# Substitutions in a minibinder against a DUF429 domain-containing protein

The target is a DUF429 domain-containing protein from a Saprospirales bacterium.

Target sequence: MECLWGIDFGARRSGKTAVAIAIEGKVHFHQVEKGIDTDAWIENLMEKHPPTVVAIDAPLSLPAGWCGGIGDLFYRQCDEELKAMSPLFLGGLTGRAVKFSRKARVAGIDIIEAYPKGVVAKLLNCEYPEVGEDLSPLMKLLPEGTDLQLTAQPANEHQLDALICLVTAFRFAAEEAMTFGKYGEGLIYL

Starting binder: MNLTPEQLRKAKAAVLALLQEPGYEPDPSEEPPNDGPLGRALERAIGRPAARDWMRAFRRAWARQ

Here is the predicted structure of the unmutated complex.
């Protein structure tokens, strides 16, 4: 069975990491507890629900200036295009995300960088949704013919952001996602 | 930033090593870090004047967002 993930990726032990998992047309939310090592927690969850596509809200690359290329040391082209934060400002979170993405790709998983603020700004053209609001506008961004049912509403902002990342994962799998940045430096998908 | 190629190479190596250390996860919702771990790693790698030059560039990048 195809399994897609959206991840709102937080600091290692902050309790701010949430995963939205779509299995058999149903979305389940998973939330790490404060104090728990997010990376070990995610690995355990992947053993239970191995995904084919993961969309994650975290930088998966560094600016070209770090890899022997010409370019800025702080911002990637995708960051400038979407007004996203520099990967360097997140410190070890970026390092963890890059490491996670390499492991996922070795395992045959399509892992992409998502950006919920970009989805809202570019695709919804509205104020950022709040927990408890009608999510129909967001769900209309899913590819035509996608029948996806939430088993619960997002309980907090992190689960909401994970759901937005999950929408990007579906759009990517259907080849409908927008891309920002340049190949070789890293892309953000919406 | 006016680092020599050698200083830049050493600074990059020090920053990459720090990105792999447990516990260095600054909160980007705060003001730009006058970040002790980053500053110390840079001073060890390239000396204080060059480390201050790097940190000035880092803070300028922060101010642009």
């Amino acid at each position: 069975m195809e399994c897609l993930w959206g991840i709102d990726f937080g600091a290692r032990r902050s309790g701010k990491t949430a995963v939205a998992i779509a299995i058999e047309g149903k979305v389940h939310f998973h939330q790490v507890e404060k104090g728990i090592d997010t990376d070990a927690w995610i690995e355990n969850l992947m053993e239970k629900h191995p995904p084919t596509v993961v969309a994650i809200d975290a930088p998966l690359s560094l600016p070209a200036g770090w890899c022997g290329g010409i370019g800025d040391l702080f911002y990637r082209q995708c960051d400038e295009e979407l007004k996203a934060m520099s990967p360097l400002f997140l410190g070890g979170l970026t390092g963890r995300a890059v490491k996670f993405s390499r492991k996922a790709r070795v395992a045959g998983i399509d892992i992409i960088e998502a950006y919920p603020k970009g989805v809202v700004a570019k695709l919804l053209n509205c104020e950022y949704p709040e927990v408890g609001e009608d999510l129909s506008p967001l769900m209309k961004l899913l590819p035509e013919g996608t029948d996806l049912q939430l088993t619960a509403q997002p309980a907090n902002e992190h689960q909401l952001d994970a759901l937005i990342c999950l929408v990007t994962a579906f759009r990517f799998a259907a080849e409908e996602a927008m891309t920002f940045g340049k190949y070789g430096e890293g892309l953000i998908y919406l | 930033m006016n680092l020599t190629p050698e200083q830049l190479r050493k600074a990059k190596a020090a920053v990459l090593a720090l990105l792999q250390e447990p516990g260095y996860e600054p909160d980007p919702s705060e003001e730009p870090p006058n970040d002790g771990p980053l500053g110390r790693a840079l001073e060890r790698a390239i000396g204080r004047p060059a480390a201050r030059d790097w940190m000035r560039a880092f803070r300028r990048a922060w101010a642009r967002q």

All structures and binding effects described here come from computation, not experiment.

## Round 1: L19W and W54F

With L19W and W54F together, predicted binding is improved. In the binder's first helix, L19 reaches only the target's G91, whereas tryptophan spreads across L62, L88, G91, G92, T94 and G95. Glycines leave backbone exposed, which suits a broad, flat ring. In the binder's third helix, the smaller F54 keeps the target's W66 and trades L73 for F74.

Binder R64 also gains a salt bridge to the target's E80. W19 looks the likelier contributor, but neither substitution is tested alone. Both enter the parent sequence, the best design so far.

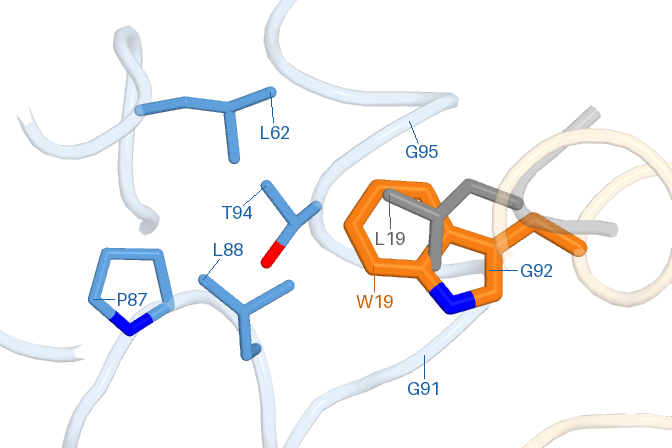
L19W among target L62, L88, G91, G92, T94 and G95, with the old side chain gray, the new one orange and target residues blue. Here and below, any dashes link polar atoms that lie close in one sampled model; the discussion ignores those that don't recur across predictions.

## Round 2: Q65E

Q65E, at the binder's C-terminus, is computed to be unfavorable. Glutamine lies against the target's Y75 and F89; glutamate keeps F89, adds M85 and hydrogen-bonds to Y75. However, binder R64 loses its salt bridge to the target's D72. Perhaps the new negative charge disturbs the neighboring arginine's pairing. Q65 stays.

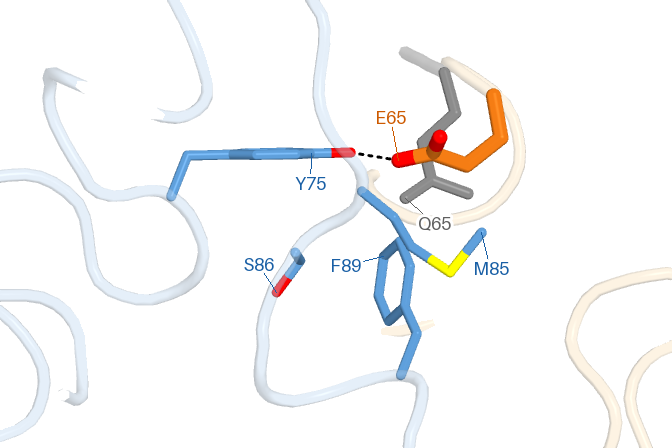
Q65E beside target Y75, M85 and F89.

## Round 3: W62F and Q65L

Combining W62F and Q65L makes the design less likely to bind, by the model. On the third helix, phenylalanine still meets the target's F89, though with a smaller ring than tryptophan. Leucine at the terminus gives up the target's Y75 and F89 for M85. Thinner coverage of F89 could explain the decline, and the pair is dropped.

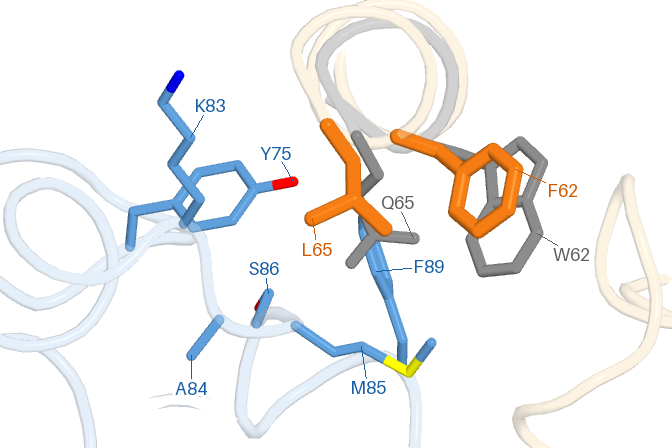
Q65L and W62F near target Y75, M85 and F89.

## Round 4: F58L

F58L improves predicted binding. Leucine sits between the same target rings, F74 and F89, as phenylalanine does, and binder P28 picks up a contact with F89. This hydrophobic site evidently accepts an aliphatic side chain, although the contacts say little about why it comes out ahead. L58 joins the parent sequence.

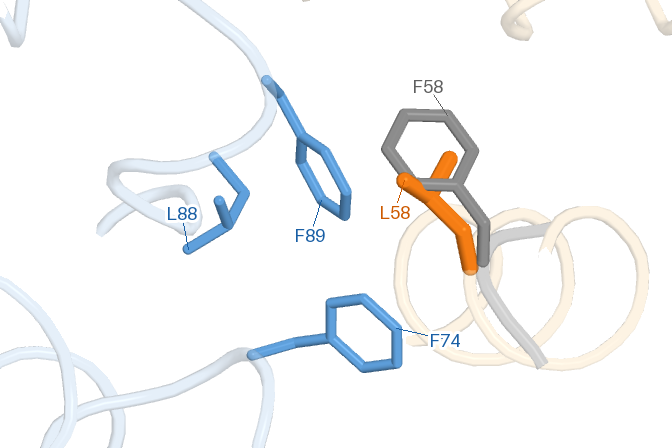
F58L against target F74, L88 and F89.

## Round 5: M1L and E25F

Predicted binding is sharply reduced by M1L with E25F. The binder's first residue only grazes the target's L73 in either form. E25, in the loop after the first helix, does far more: it lies along the target's A11, G92, L93 and R96, hydrogen-bonds to the backbone of R12 and L93, and forms a salt bridge with R96. Phenylalanine can make none of those polar interactions and retains only A11.

The backbone hydrogen bond from binder Y24 to target G92 goes too, suggesting that E25 anchors the loop. Neither change is kept.

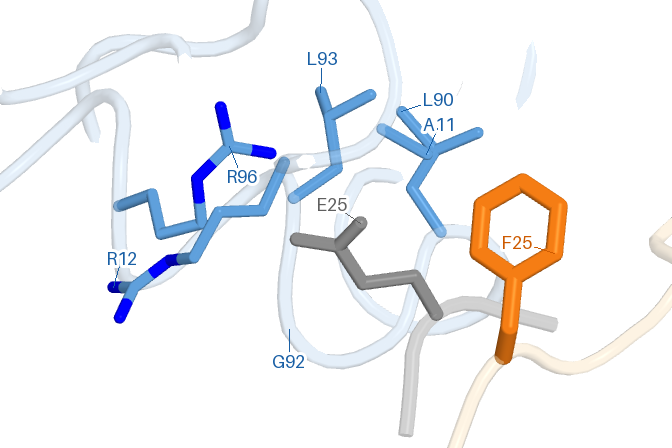
E25F near target A11, R12, G92, L93 and R96.

## Round 6: A57N and A61G

The pair A57N and A61G is computed to be strongly unfavorable. Both alanines face the target's F74 from the third helix. Asparagine keeps that contact but puts a polar amide against the ring. Glycine loses it, while preserving the backbone hydrogen bond to the target's Y75, and is also a poor helix former.

Farther away, binder Y24 and E25 lose their hydrogen bonds to the target's G92 and R12, so a change on this helix seems to reach the loop. Both alanines remain.

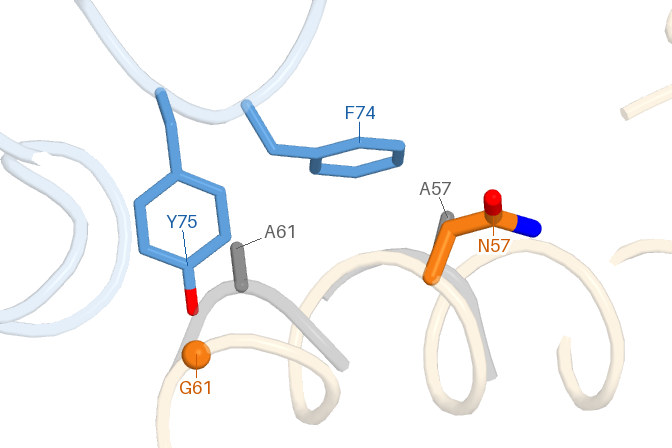
A61G and A57N beside target F74 and Y75, with the old binder laid onto the new pose.

## Round 7: A61Y and Q65F

A binder carrying A61Y and Q65F is much less likely to bind, by the model. Tyrosine leaves the target's F74 for Y75 and E80, while the terminal phenylalanine abandons F89 for K83. The pose shifts, and the binder loop again loses its hydrogen bonds to the target's G92 and R12. The added bulk may keep the helix from seating as before. The parent sequence stands.

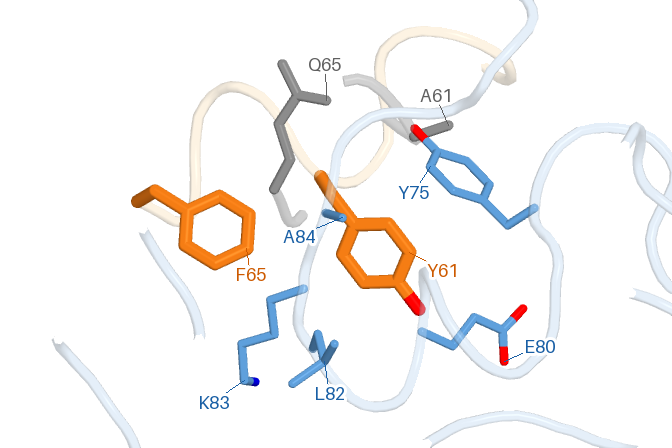
A61Y and Q65F near target Y75, E80 and K83, with the old binder superposed on the new pose.

## Round 8: F54V and L58M

F54V with L58M greatly reduces predicted binding. Methionine retains leucine's partners, the target's F74 and F89. Valine, however, loses the target's W66 and scarcely reaches F74, two rings that F54 bridges. The binder shifts, and its loop comes away from the target's G92 and L93. The short, β-branched valine is the more obvious suspect, and both substitutions are discarded.

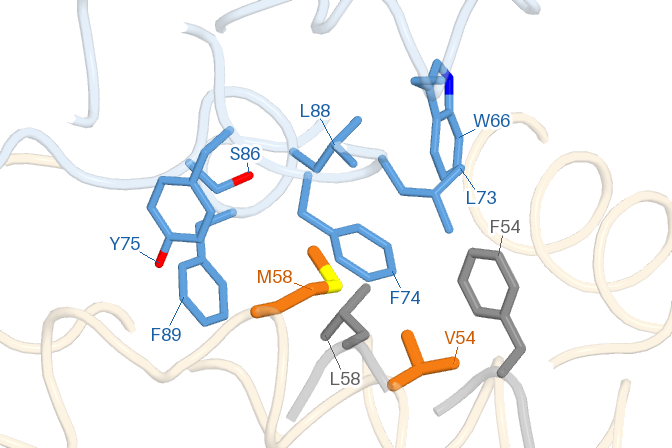
L58M and F54V among target W66, F74 and F89.

## Round 9: V15A and E25D

Together, V15A and E25D are computed to be highly unfavorable. Alanine on the first helix still touches the target's W66. Aspartate keeps glutamate's charge but is a methylene shorter, and it loses the salt bridge to the target's R96 and the hydrogen bonds to R12 and L93, merely brushing A11. Binder Y24 also lets go of target G92. Reach appears to matter here as well as charge, and the pair is not retained.

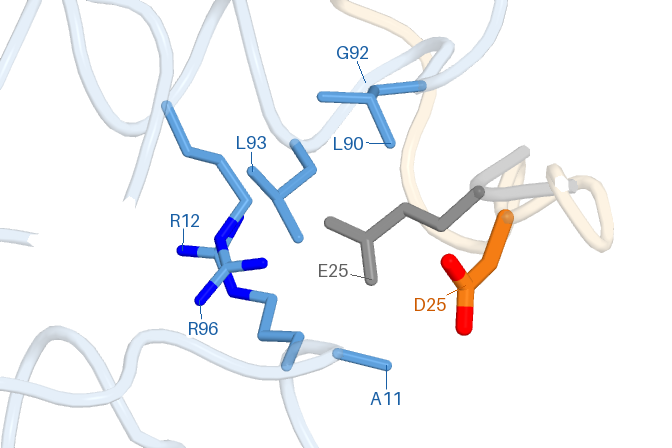
E25D near target A11, R12, L93 and R96.

## Round 10: K12P and F54L

With K12P and F54L, predicted binding falls steeply. Binder K12 lies against the target's W66 and hydrogen-bonds to its backbone. Proline touches W66 and C67 but lacks that bond, and probably strains the first helix. L54 holds the target's W66 without reaching F74.

The pose shifts, with binder L16 and Q20 finding new partners while W19 loses the target's L62. Either substitution could be responsible, and neither is carried forward.

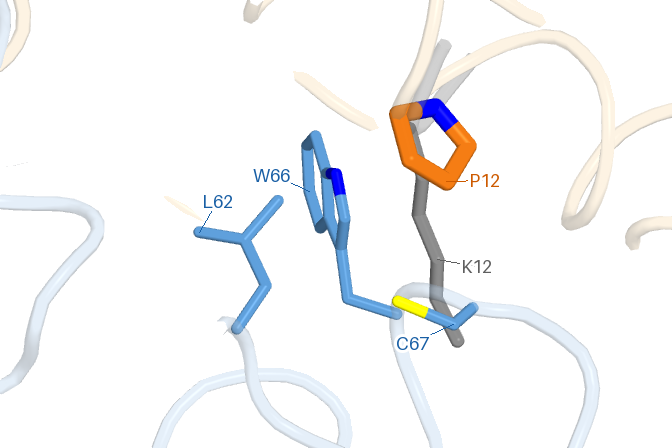
K12P beside target L62, W66 and C67, with the old binder overlaid on the new pose.

## Round 11: E25K and A57P

E25K plus A57P leaves the design far less likely to bind, by the model. No reliable pose emerges, so any explanation rests on the parent's structure. Lysine would bring a positive charge to the target's R96 in place of a salt bridge, and proline would interrupt the third helix where A57 meets the target's F74. The parent sequence is kept.

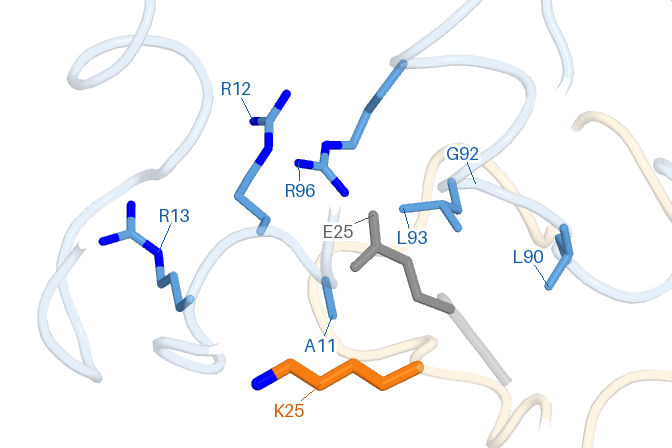
E25K with target A11, R12, L93 and R96.

## Round 12: L16D and Q65R

Predicted binding is much reduced with L16D and Q65R. On the first helix, L16 lightly touches the target's L62 and W66, while aspartate makes no lasting contact. Arginine at the terminus loses the target's F89 and only skims Y75. These modest losses do not fully explain the drop, though a charge beside hydrophobic surface may be costly. Both are set aside.

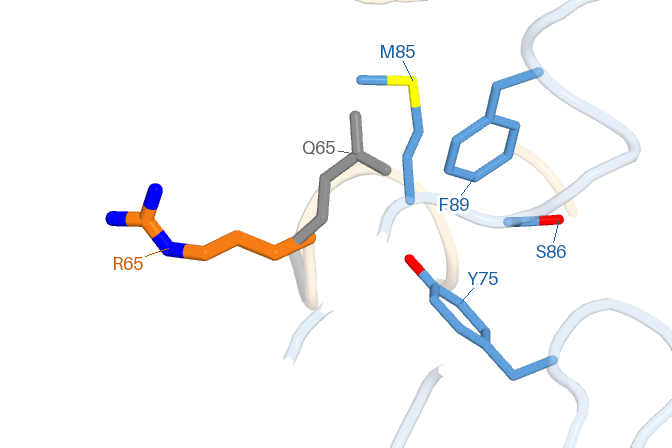
Q65R near target Y75, M85 and F89.

## Round 13: F54I and R64K

F54I and R64K are jointly computed to be very unfavorable, and the binder cannot be placed with confidence. In the parent sequence, F54 spans the target's W66 and F74, while R64 rests on Y75 and pairs with D72 and E80. Isoleucine lacks the ring, and lysine keeps the charge without arginine's broad guanidinium group. Both chemical changes could matter, and neither is adopted.

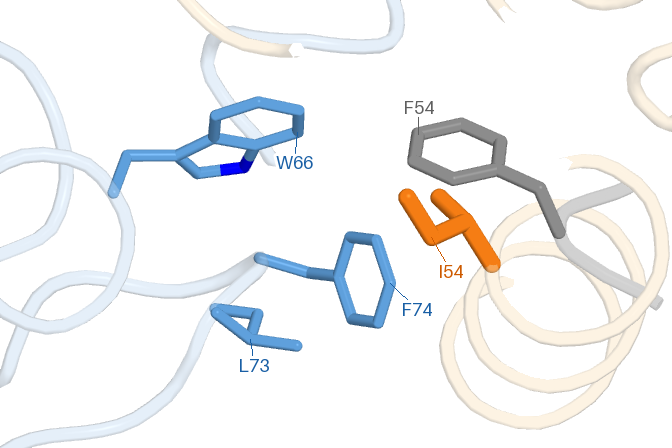
F54I with target W66, L73 and F74.

## Round 14: P33T and L58F

P33T with L58F is more likely to bind, by the model. The restored phenylalanine keeps the target's F74 and F89 and adds L88. Position 33, in a binder loop, has no persistent target contact as either proline or threonine.

Leucine was preferred in round 4, and this design differs from the round 1 design only by P33T. That points to an indirect benefit from threonine, perhaps through loop conformation, which the contacts do not explain. T33 and F58 both enter the parent sequence.

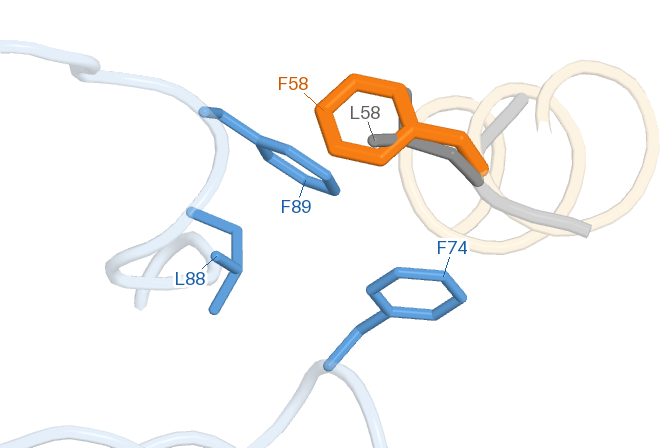
L58F against target F74, L88 and F89.

## Round 15: F58L and W62V

Pairing F58L with W62V strongly reduces predicted binding. L58 now touches only the target's F74, losing L88 and F89, and valine offers F89 much less surface than tryptophan. Binder E31 and P32 move onto that ring, while Y24 and E25 lose their hydrogen bonds to the target's G92 and R12. Since F58L alone was favorable earlier, W62V or the combination is the likelier cause. The parent sequence does not change.

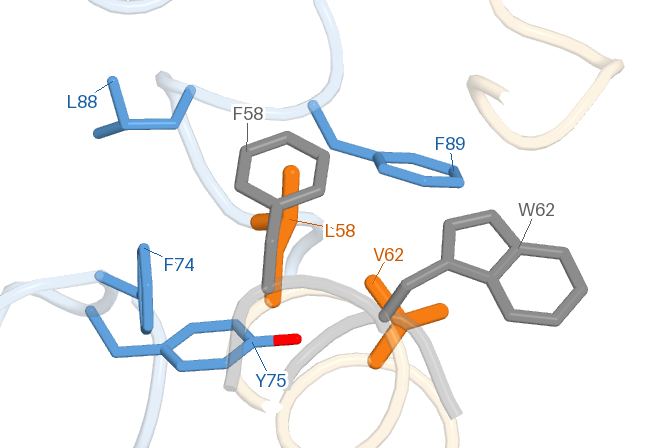
F58L and W62V near target F74, L88 and F89.

## Round 16: F58L and A61H

F58L, this time with A61H, is computed to be markedly unfavorable. Leucine holds the target's F74, L88 and F89 and adds a backbone hydrogen bond to Y75. Histidine gives up alanine's contact with F74 and its backbone bond to Y75, instead leaning on Y75 and hydrogen-bonding to E80.

The binder loop loses its bonds to the target's G92 and R12, as it does with glycine or tyrosine at 61. Alanine seems to be the size that fits, and the pair is rejected.

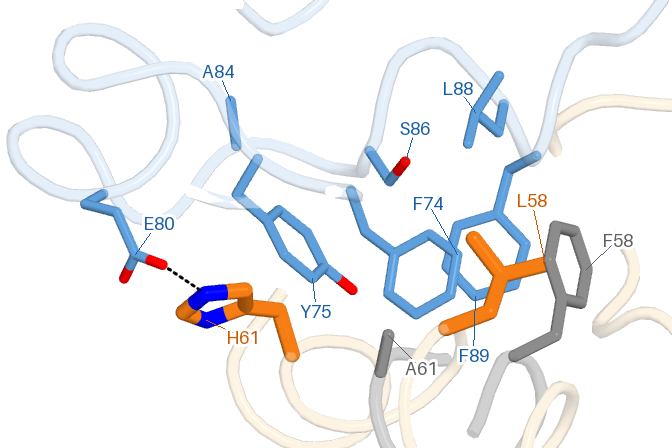
F58L and A61H among target F74, Y75, E80, L88 and F89.

## Round 17: E25A and P28L

E25A and P28L lower predicted binding. Leucine takes over proline's contacts with the target's M85 and L90, but alanine keeps none of glutamate's, including the R96 salt bridge. Binder Y24 and P26 also lose their hold on target G92 and L90, respectively. The penalty is milder than in the other rounds that replace E25, though the differing second substitutions prevent a clean comparison. E25 and P28 stay.

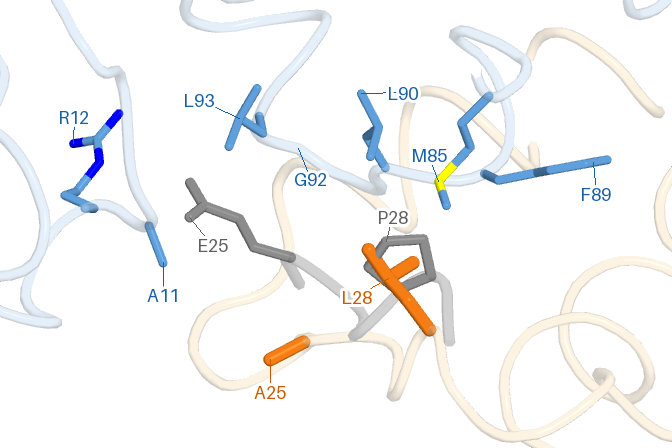
E25A and P28L near target A11, R12, M85, L90 and L93.

## Round 18: L16F

L16F leaves predicted binding essentially unchanged. Leucine only just reaches the target's W66, whereas phenylalanine rests against both W66 and L62. The extra contact brings no clear benefit, so L16 is retained.

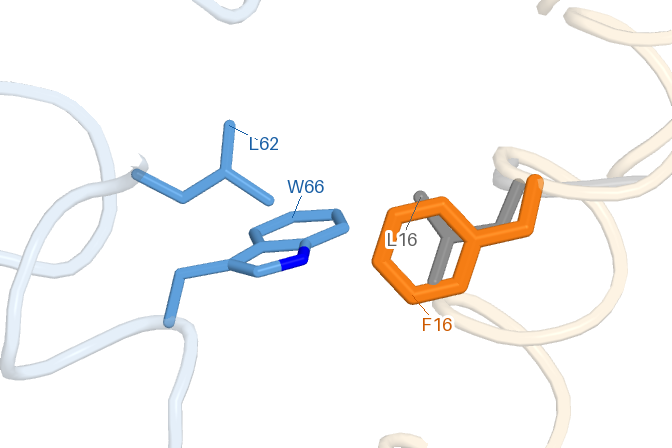
L16F beside target L62 and W66.

## The final design

The best design is that of round 14, which differs from the start by L19W, P33T and W54F. Its predicted binding is greatly improved over the starting binder, and its interface is modelled with confidence.

Final binder: MNLTPEQLRKAKAAVLALWQEPGYEPDPSEEPTNDGPLGRALERAIGRPAARDFMRAFRRAWARQ

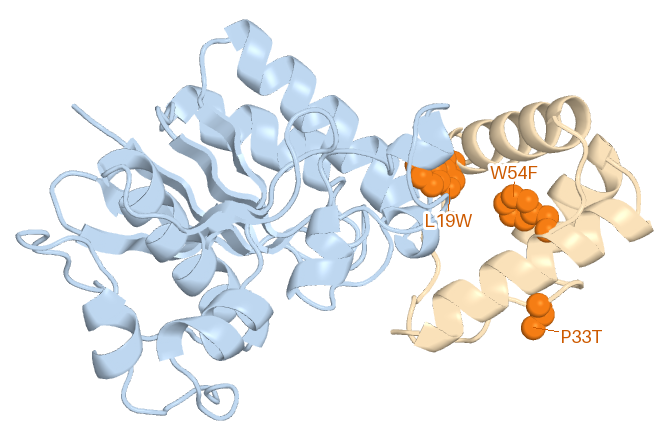
The final complex, with the target pale blue, the binder pale orange and the side chains that differ from the start as orange spheres.

## What this target wants

The predictions favor a binder that covers the target's exposed hydrophobic surface. On the first helix, W19 lies over the stretch from target G91 to G95, while K12 and V15 hold target W66. On the third, they favor an aromatic at 54 to bridge target W66 and F74, phenylalanine or leucine at 58, tryptophan at 62 against target F89, and alanines at 57 and 61.

The favored polar anchors are binder E25, with the length and charge to reach target R96 and the R12 backbone; the Y24 backbone, bonded to target G92; and R64 near target E80. Glutamine is preferred at 65, and threonine at 33 seems to help indirectly.

The model disfavors designs that replace E25, put an aliphatic residue at 54, shrink 62, enlarge 61, add charge at 16 or insert proline into a helix, although all of this evidence comes from paired substitutions. New local contacts are not enough to improve predicted binding, especially when the binder loop loses its hold on target G92 and R12.